Side-chain replacements in a minibinder designed against a lipocalin-like protein

Target, a lipocalin-like protein: MKNLLYIFAFALISCASSQINKIDNSDIVGTWNWTNTDGGFGNHIHKTPETLNKKIQLTLLKNYQFSISENGTLVSKGTYTLEMKKAIYSNKQERFIQLSDDQQLSGIVLSGIIRLVKPNTLEISDNNYDGLGSRFVKLN

Starting binder, 93 residues: SLAERIREMREFLRAALPRARAAFQASRAAPDAGSPEGQARIHAQRAMLQLLENMIQFLEVVLPVVERGEPISPEDQGFLGRVIAHYEAIRAQ

Predicted structure:
């Protein structure tokens, strides 16, 4: 069981790193409904569940695991990491989220600068000039 | 002409996009995907995919304006300049 041993060793390394230098995730834990993606060059991109004909839900867990459902069906799961990186636009250290598996969701930013912009509104923005930002509202 | 250049860039980027997507998906499936080096590669490839998609979208918005011989807004002239710079950098790879 080569893959199981590799996964076990990887999980142990992640756990040790988590206990020493992990960035706090308490504010982003929850289940979040995607509401809109906007941006791009000239601010010409505006996407919603209606325009893409899909409902996307992002769940972020305390143990740094995530899941993504599309129209009620699980389409991705894995781990996420947080790190502080200098953002291109602000020239400041910002919290970045990276999902281990987000390849299937064109038009929705799931890795990038993550912050709460209002009490129950999460934003994930890519770190590109003229990039995209996606907003999510917390499921009660 | 500007229209010809915009068409050339759009077609190059359209052709590049599926290859970049395939490379990204291959990196995610690779044995080293969980390593720091693998994750850095995956992150860079995702950023490239996002950039390619955004550039294509912008060129598709402005091309009809240019083809009609109409001036593009000063703001979009600035964005076109940035798109050209990114295109040249990608093409140089």
């Amino acid at each position: 069981m080569k893959n199981l041993l590799y996964i076990f060793a990887f999980a142990l390394i992640s756990c040790a790193s988590s206990q020493i230098n992990k960035i706090d995730n308490s504010d982003i834990v929850g289940t979040w409904n995607w509401t809109n993606t906007d941006g791009g060059f000239g601010n010409h991109i505006h996407k919603t569940p209606e325009t893409l004909n899909k409902k996307i839900q992002l769940t972020l867990l305390k143990n740094y695991q995530f899941s993504i459902s599309e129209n009620g069906t699980l389409v991705s799961k894995g781990t996420y990491t947080l790190e502080m990186k200098k953002a291109i636009y602000s020239n400041k250290q910002e919290r970045f989220i990276q999902l281990s598996d987000d390849q299937q969701l064109s038009g929705i930013v799931l890795s990038g600068i993550i912050r709460l912009v209002k009490p129950n509104t999460l934003e994930i923005s890519d770190n590109n000039y003229d990039g995209l930002g996606s907003r999510f509202v917390k499921l009660n | 002409s500007l229209a010809e250049r915009i068409r050339e860039m759009r077609e190059f980027l359209r052709a590049a996009l599926p290859r970049a997507r395939a490379a990204f998906q291959a990196s995610r499936a690779a044995p080293d995907a969980g390593s720091p080096e693998g994750q850095a590669r995956i992150h860079a490839q995702r950023a490239m995919l996002q950039l390619l998609e955004n550039m294509i979208q912008f060129l598709e918005v402005v091309l009809p304006v240019v083809e009609r011989g109409e001036p593009i807004s000063p703001e979009d002239q600035g964005f076109l300049g940035r798109v050209i710079a990114h295109y040249e950098a990608i093409r140089a790879q």

The site consists mostly of target loops. Target Phe41 is surrounded by Leu51, Asn54, Met55 and Phe58 from binder helix 2 and by Phe79, Val83 and His86 from helix 3. Target His44, Ile45 and Asp130 lie alongside. A more polar stretch of the target, Gln98 to Gln104, faces binder Phe24 and Arg28 on helix 1 and His43 and Arg46 on helix 2.

All structures and binding outcomes here are computed, and none has been measured. Each variant is built on and compared with the best design so far, called the template.

The first variant combines Gln50→His in helix 2 with Val83→Ile in helix 3, where the original residues contact target Asp126 and Phe41, respectively. With both in place, predicted binding is weaker than for the template. The complex cannot be modelled reliably. Either bulkier side chain might crowd the interface, but their effects cannot be separated.

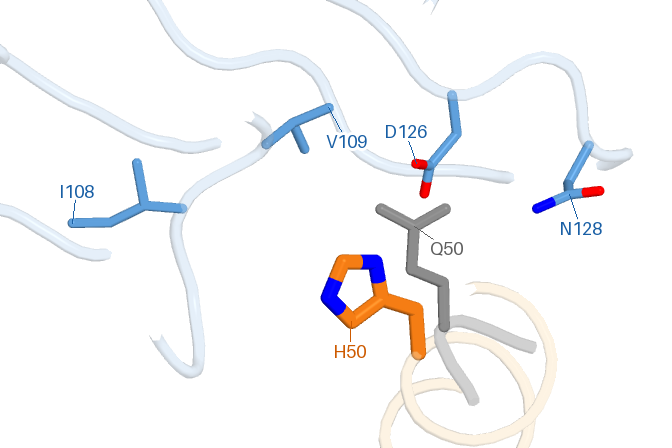
Gln50→His, with the old side chain in gray, the new one in orange, and target Ile108, Val109, Asp126 and Asn128 in blue. Throughout, dashed lines are the polar contacts of just the one model drawn; only those that persist from model to model count as bonds in the text.

Asp76→Asn alters a helix 3 residue that only grazes target Gly42 and His44. Following this replacement, the complex shows impaired predicted binding. No dependable binding geometry emerges. Because asparagine is nearly the same shape, the result suggests a role for the carboxylate, although the faint original contacts do not establish one.

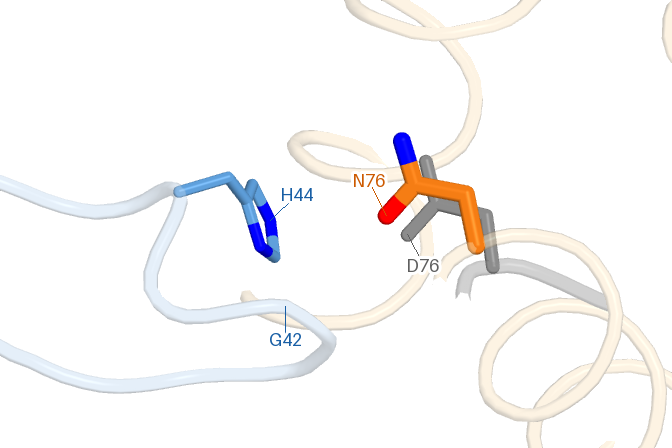
Asp76→Asn beside target Gly42 and His44.

Phe24→Asp and Phe58→Leu remove two aromatic rings, the first resting against target Gln103 and the second against target Phe41 and His44. Introduced together, they are predicted to impair binding. The binder's placement becomes uncertain. Lost packing surface is a plausible cause, but neither replacement can be singled out.

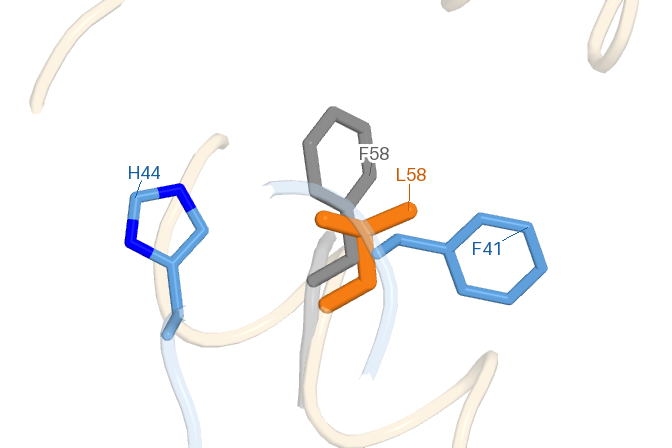
Phe58→Leu, with the variant overlaid on the template's pose, near target Phe41 and His44.

Phe79→Asp puts an acid on helix 3 in place of a ring that contacts target Phe41, Gly42 and Asp130. The computed outcome is essentially no change, and the template is retained. Asp79 still touches Phe41 and hydrogen-bonds to the Gly42 backbone, but it lies close to the like charge of Asp130. The binder also shifts, parting its Arg46 from target Ser111 and its Gln50 from target Asp126. These gains and costs may roughly cancel.

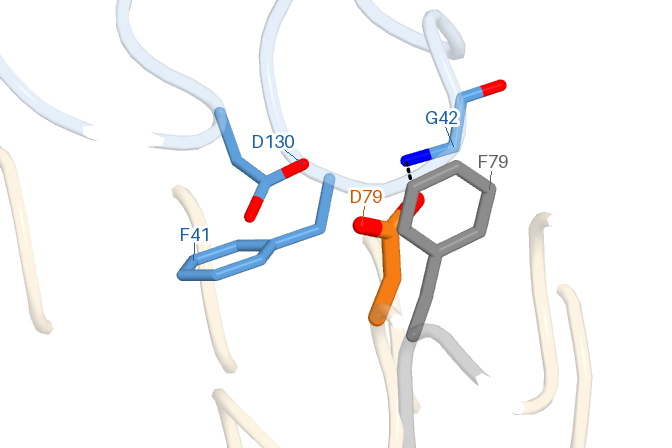
Phe79→Asp with target Phe41, Gly42 and Asp130.

Leu49→Ile changes a helix 2 residue that has no consistent contact with the target. In predicted binding, the variant has a large advantage, and it becomes the template. Ile49 packs against target Gln104, while binder His43 gains packing with target Gln98 and binder Gln50 trades target Asp126 for Leu132. Binder Arg28 loses its hydrogen bond to the target Ser100 backbone, and binder Arg46 leaves target Ser111. Branching closer to the backbone may let isoleucine seat the helix better against this polar stretch.

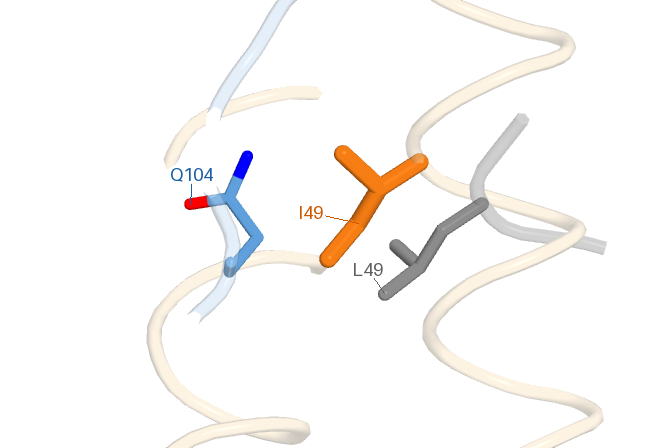
Leu49→Ile and target Gln104.

Phe58→Gln exchanges the helix 2 ring lying against target Phe41 and His44 for a polar amide. With this replacement, predicted binding weakens sharply. No reliable arrangement of the complex is found. Glutamine probably cannot supply the broad, flat surface that suits the two target rings.

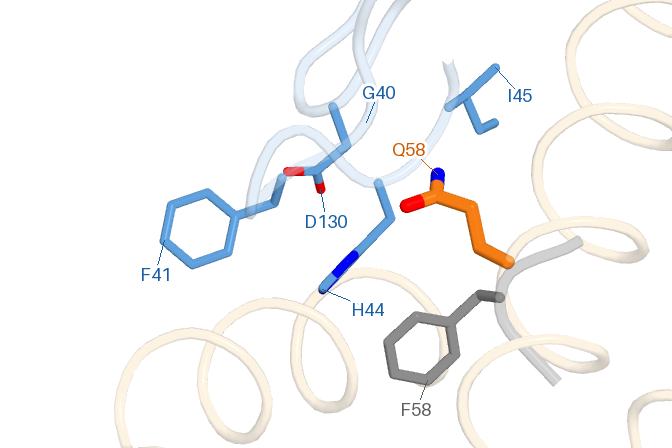
Phe58→Gln among target Gly40, Phe41, His44, Ile45 and Asp130.

Asp76→Glu lengthens an acid that, in the current template, both packs against target His44 and hydrogen-bonds to it. With glutamate in place, modelled binding is far weaker than for the template. Glu76 keeps no persistent target contact, and binder Asn54 loses a hydrogen bond to the target Asp130 backbone. Taken with the asparagine variant, this suggests that position 76 needs both the charge and the short reach of aspartate.

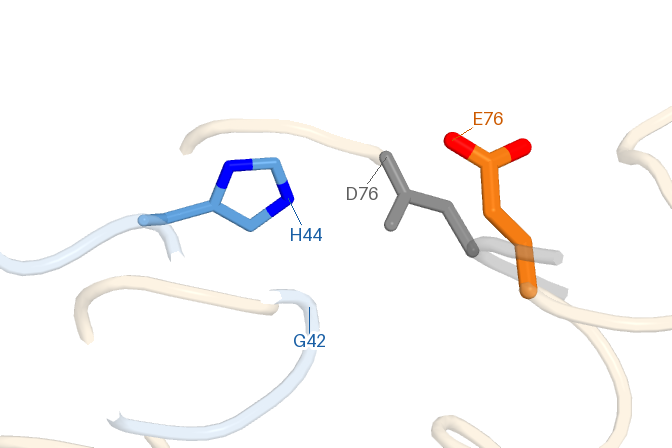
Asp76→Glu beside target Gly42 and His44.

Ala47→Arg and Gln57→His are made together in helix 2, where Ala47 has no regular target partner and Gln57 leans on target Ile45. Following these replacements, the complex shows improved predicted binding, and both are carried forward. His57 packs against target His44 and Ile45 and hydrogen-bonds to the His44 backbone, whereas Arg47 merely brushes target Asn128. Binder His43 also gains a hydrogen bond to target Asp102. The added contacts may explain the gain, but it belongs to the pair, since neither replacement is made alone.

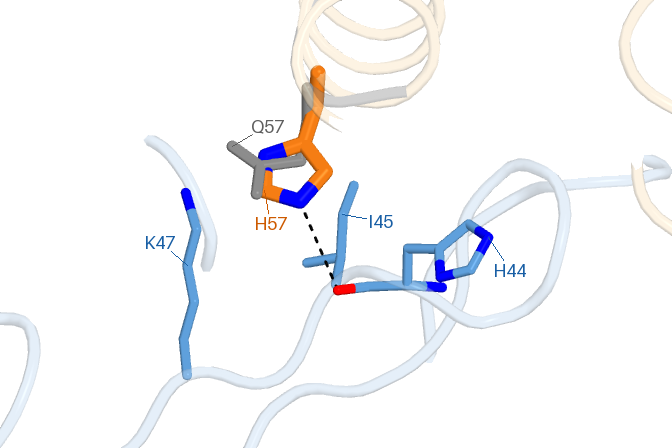
Gln57→His with target His44, Ile45 and Lys47.

Arg46→Asn shortens a helix 2 residue that lies along target Asp102 and Gln104 and forms a salt bridge with the former. When introduced into the template, it is predicted to impair binding. Asn46 hydrogen-bonds to both residues and binder His43 gains a hydrogen bond to target Gln98, but the salt bridge is gone, as is the bond from binder Asn54 to the target Asp130 backbone. Neutral hydrogen bonds appear to be a poor substitute for a positive charge beside this acidic loop.

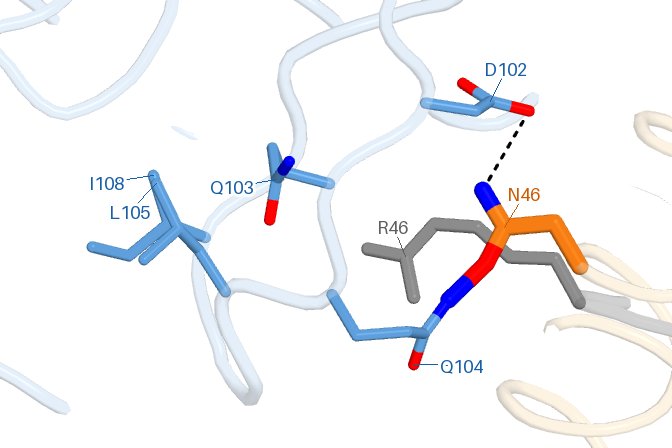
Arg46→Asn near target Asp102, Gln103, Gln104, Leu105 and Ile108.

Asn54→Phe places a ring on helix 2 where a small amide contacts target Phe41 and Ile45 and hydrogen-bonds to the target Asp130 backbone. The computed outcome for engagement of the target is a large loss. The variant has no well-defined position on the target. Phenylalanine may be too bulky for this space between loops, and its side chain cannot form the hydrogen bond.

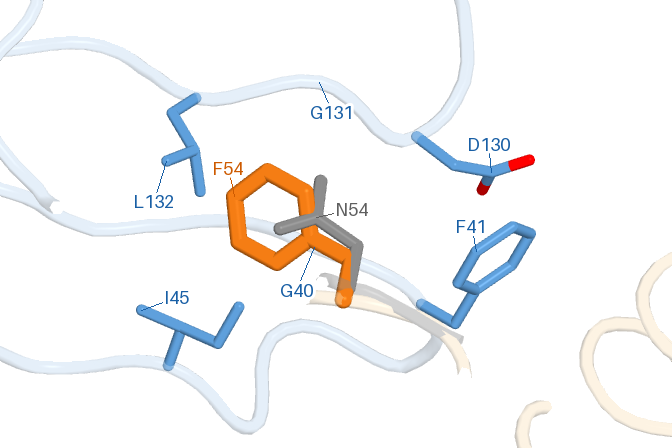
Asn54→Phe, with the variant overlaid on the template's pose, near target Phe41, Ile45, Asp130 and Leu132.

Asn54→Gly removes the same amide from its place among target Phe41, Ile45 and Asp130. The predicted advantage lies heavily with the template. Again, no trustworthy model of the complex results. Glycine probably leaves a gap and may loosen the helix, so avoiding bulk does not seem to be enough here.

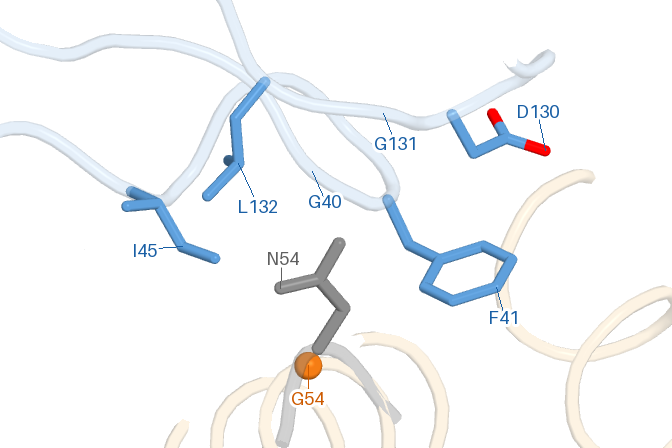
Asn54→Gly, with the variant overlaid on the template's pose, near target Phe41, Ile45, Asp130 and Leu132.

Phe79→Ala leaves only a methyl group where the helix 3 ring touches target Phe41, Gly42 and Asp130. With this replacement, predicted binding improves, and the variant becomes the template. Ala79 keeps the Phe41 contact, binder Glu75 now meets target Gly42, and binder Arg82 gains packing against target Tyr129 and Asp130. A small side chain may let helix 3 settle closer to the loops. Aspartate, tried on an earlier template, is also small, but its charge may have offset any such benefit.

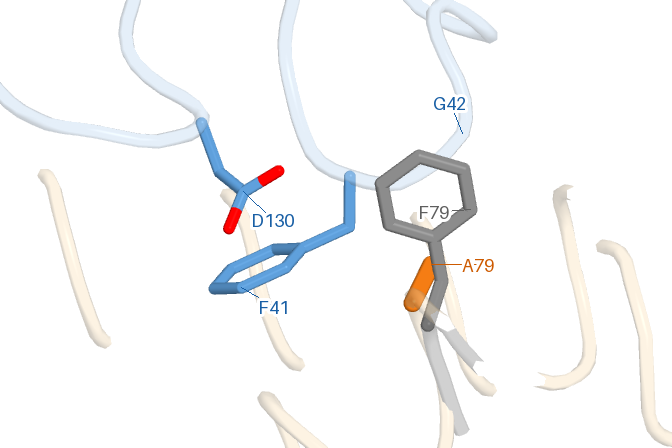
Phe79→Ala with target Phe41, Gly42 and Asp130.

Phe58→Arg substitutes a long, charged side chain for the ring that contacts target Phe41 and His44. With arginine in place, binding is expected to be far weaker than for the template. The binder cannot be placed with confidence. As with glutamine, the likely cause is lost aromatic packing, perhaps compounded by the cost of burying a charge.

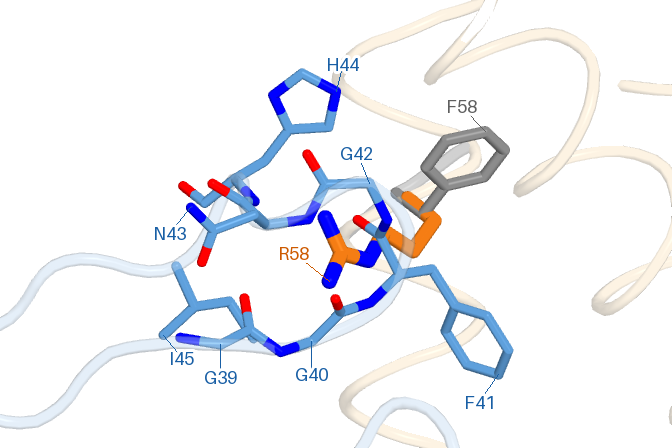
Phe58→Arg, with the variant overlaid on the template's pose, beside target Gly39 through Ile45.

His57→Asn replaces the helix 2 ring that rests on target His44 and Ile45 and hydrogen-bonds to the His44 backbone. Following this replacement, predicted binding is about unchanged, and the template keeps histidine. Asn57 retains only the Ile45 contact, which suggests that the interactions between position 57 and His44 contribute little in this template.

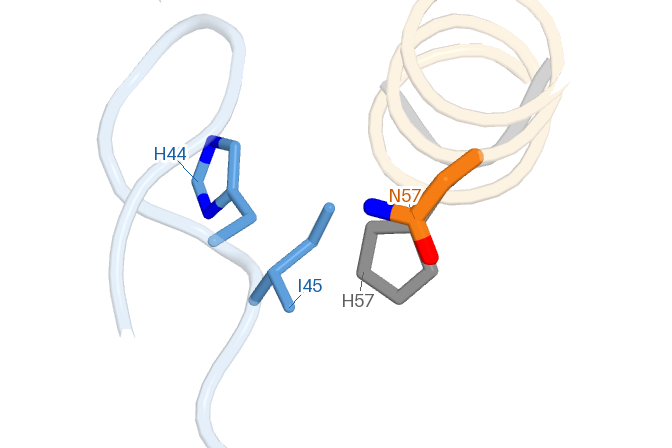
His57→Asn with target His44 and Ile45.

Arg82→Gly removes a helix 3 side chain that lies against target Tyr129 and Asp130 and forms a salt bridge with the latter. Introduced into this binder, it impairs modelled binding. Gly82 makes only glancing contact with target Phe41, and binder Glu75 loses touch with target Gly42. The missing charge pair and packing probably account for the loss, though glycine may also destabilize the helix.

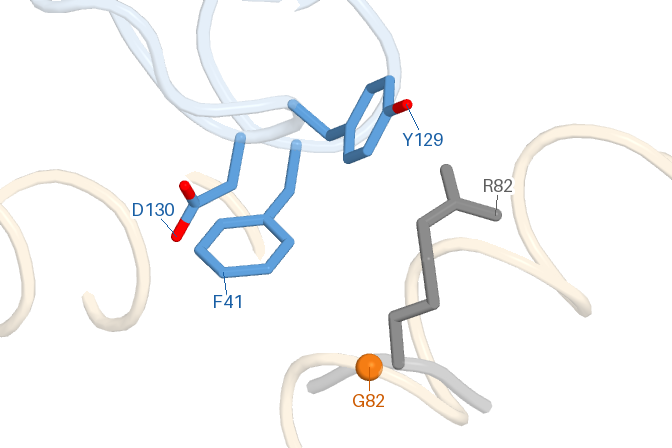
Arg82→Gly near target Phe41, Tyr129 and Asp130.

Asn54→Tyr enlarges a residue that, in the current template, packs against target Phe41. The predicted outcome is a large loss of binding. Tyr54 contacts target Ile45 and Leu132 instead of Phe41. Together with the phenylalanine and glycine variants, this points to a space that suits a compact side chain and tolerates neither a large ring nor a vacancy.

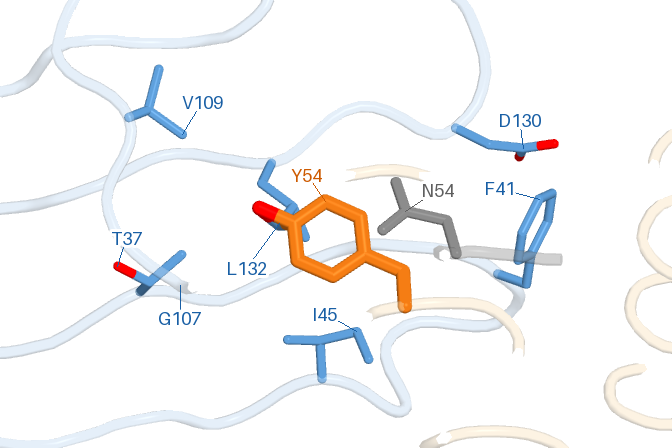
Asn54→Tyr among target Phe41, Ile45, Asp130 and Leu132.

His57→Met puts a flexible, nonpolar chain where histidine contacts target His44 and Ile45 and bonds to the His44 backbone. In predicted binding, variant and template roughly tie, so the template stands. Met57 packs against Ile45 alone, and binder Asn54 gains contact with target Leu132. Every residue tried at position 57 reaches Ile45, which may be most of what the position requires.

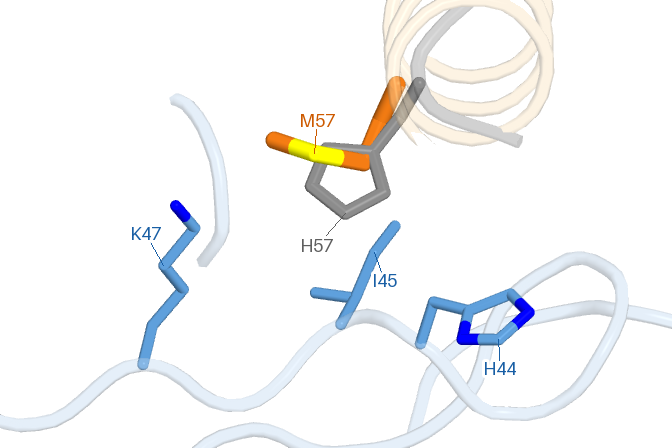
His57→Met with target His44, Ile45 and Lys47.

The best design overall carries Ala47→Arg, Leu49→Ile, Gln57→His and Phe79→Ala. Its interface is modelled with confidence, and its predicted binding is far better than that of the starting binder.

Best design: SLAERIREMREFLRAALPRARAAFQASRAAPDAGSPEGQARIHAQRRMIQLLENMIHFLEVVLPVVERGEPISPEDQGALGRVIAHYEAIRAQ

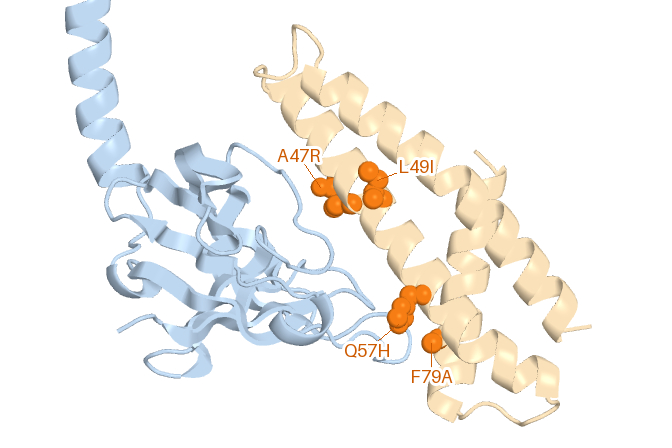
The whole final complex, with the target in pale blue, the binder in pale orange, and side chains that differ from the start as orange spheres.

The predictions favor a binder that encloses target Phe41, here with Leu51, Asn54, Met55, Phe58, Ala79, Val83 and His86, and that meets target His44 with Phe58, Val61 and Asp76. Among the residues tried, they prefer an aromatic ring at binder position 58, a compact amide at 54, a short acid at 76 and a small, neutral side chain at 79. Isoleucine at 49 gives the largest predicted gain, possibly by adjusting how helix 2 sits, since it is not among the best design's steady contacts.

Around this core, the favored design pairs binder Arg28, Arg46 and Arg82 with target Asp101, Asp102 and Asp130, respectively. Binder Arg47 and His57 are favored as a pair, although position 57 accepts asparagine or methionine about equally well. The predictions argue against polar or charged replacements at 58, large rings or glycine at 54, lengthening or neutralizing Asp76, and removing the arginine at 46 or 82.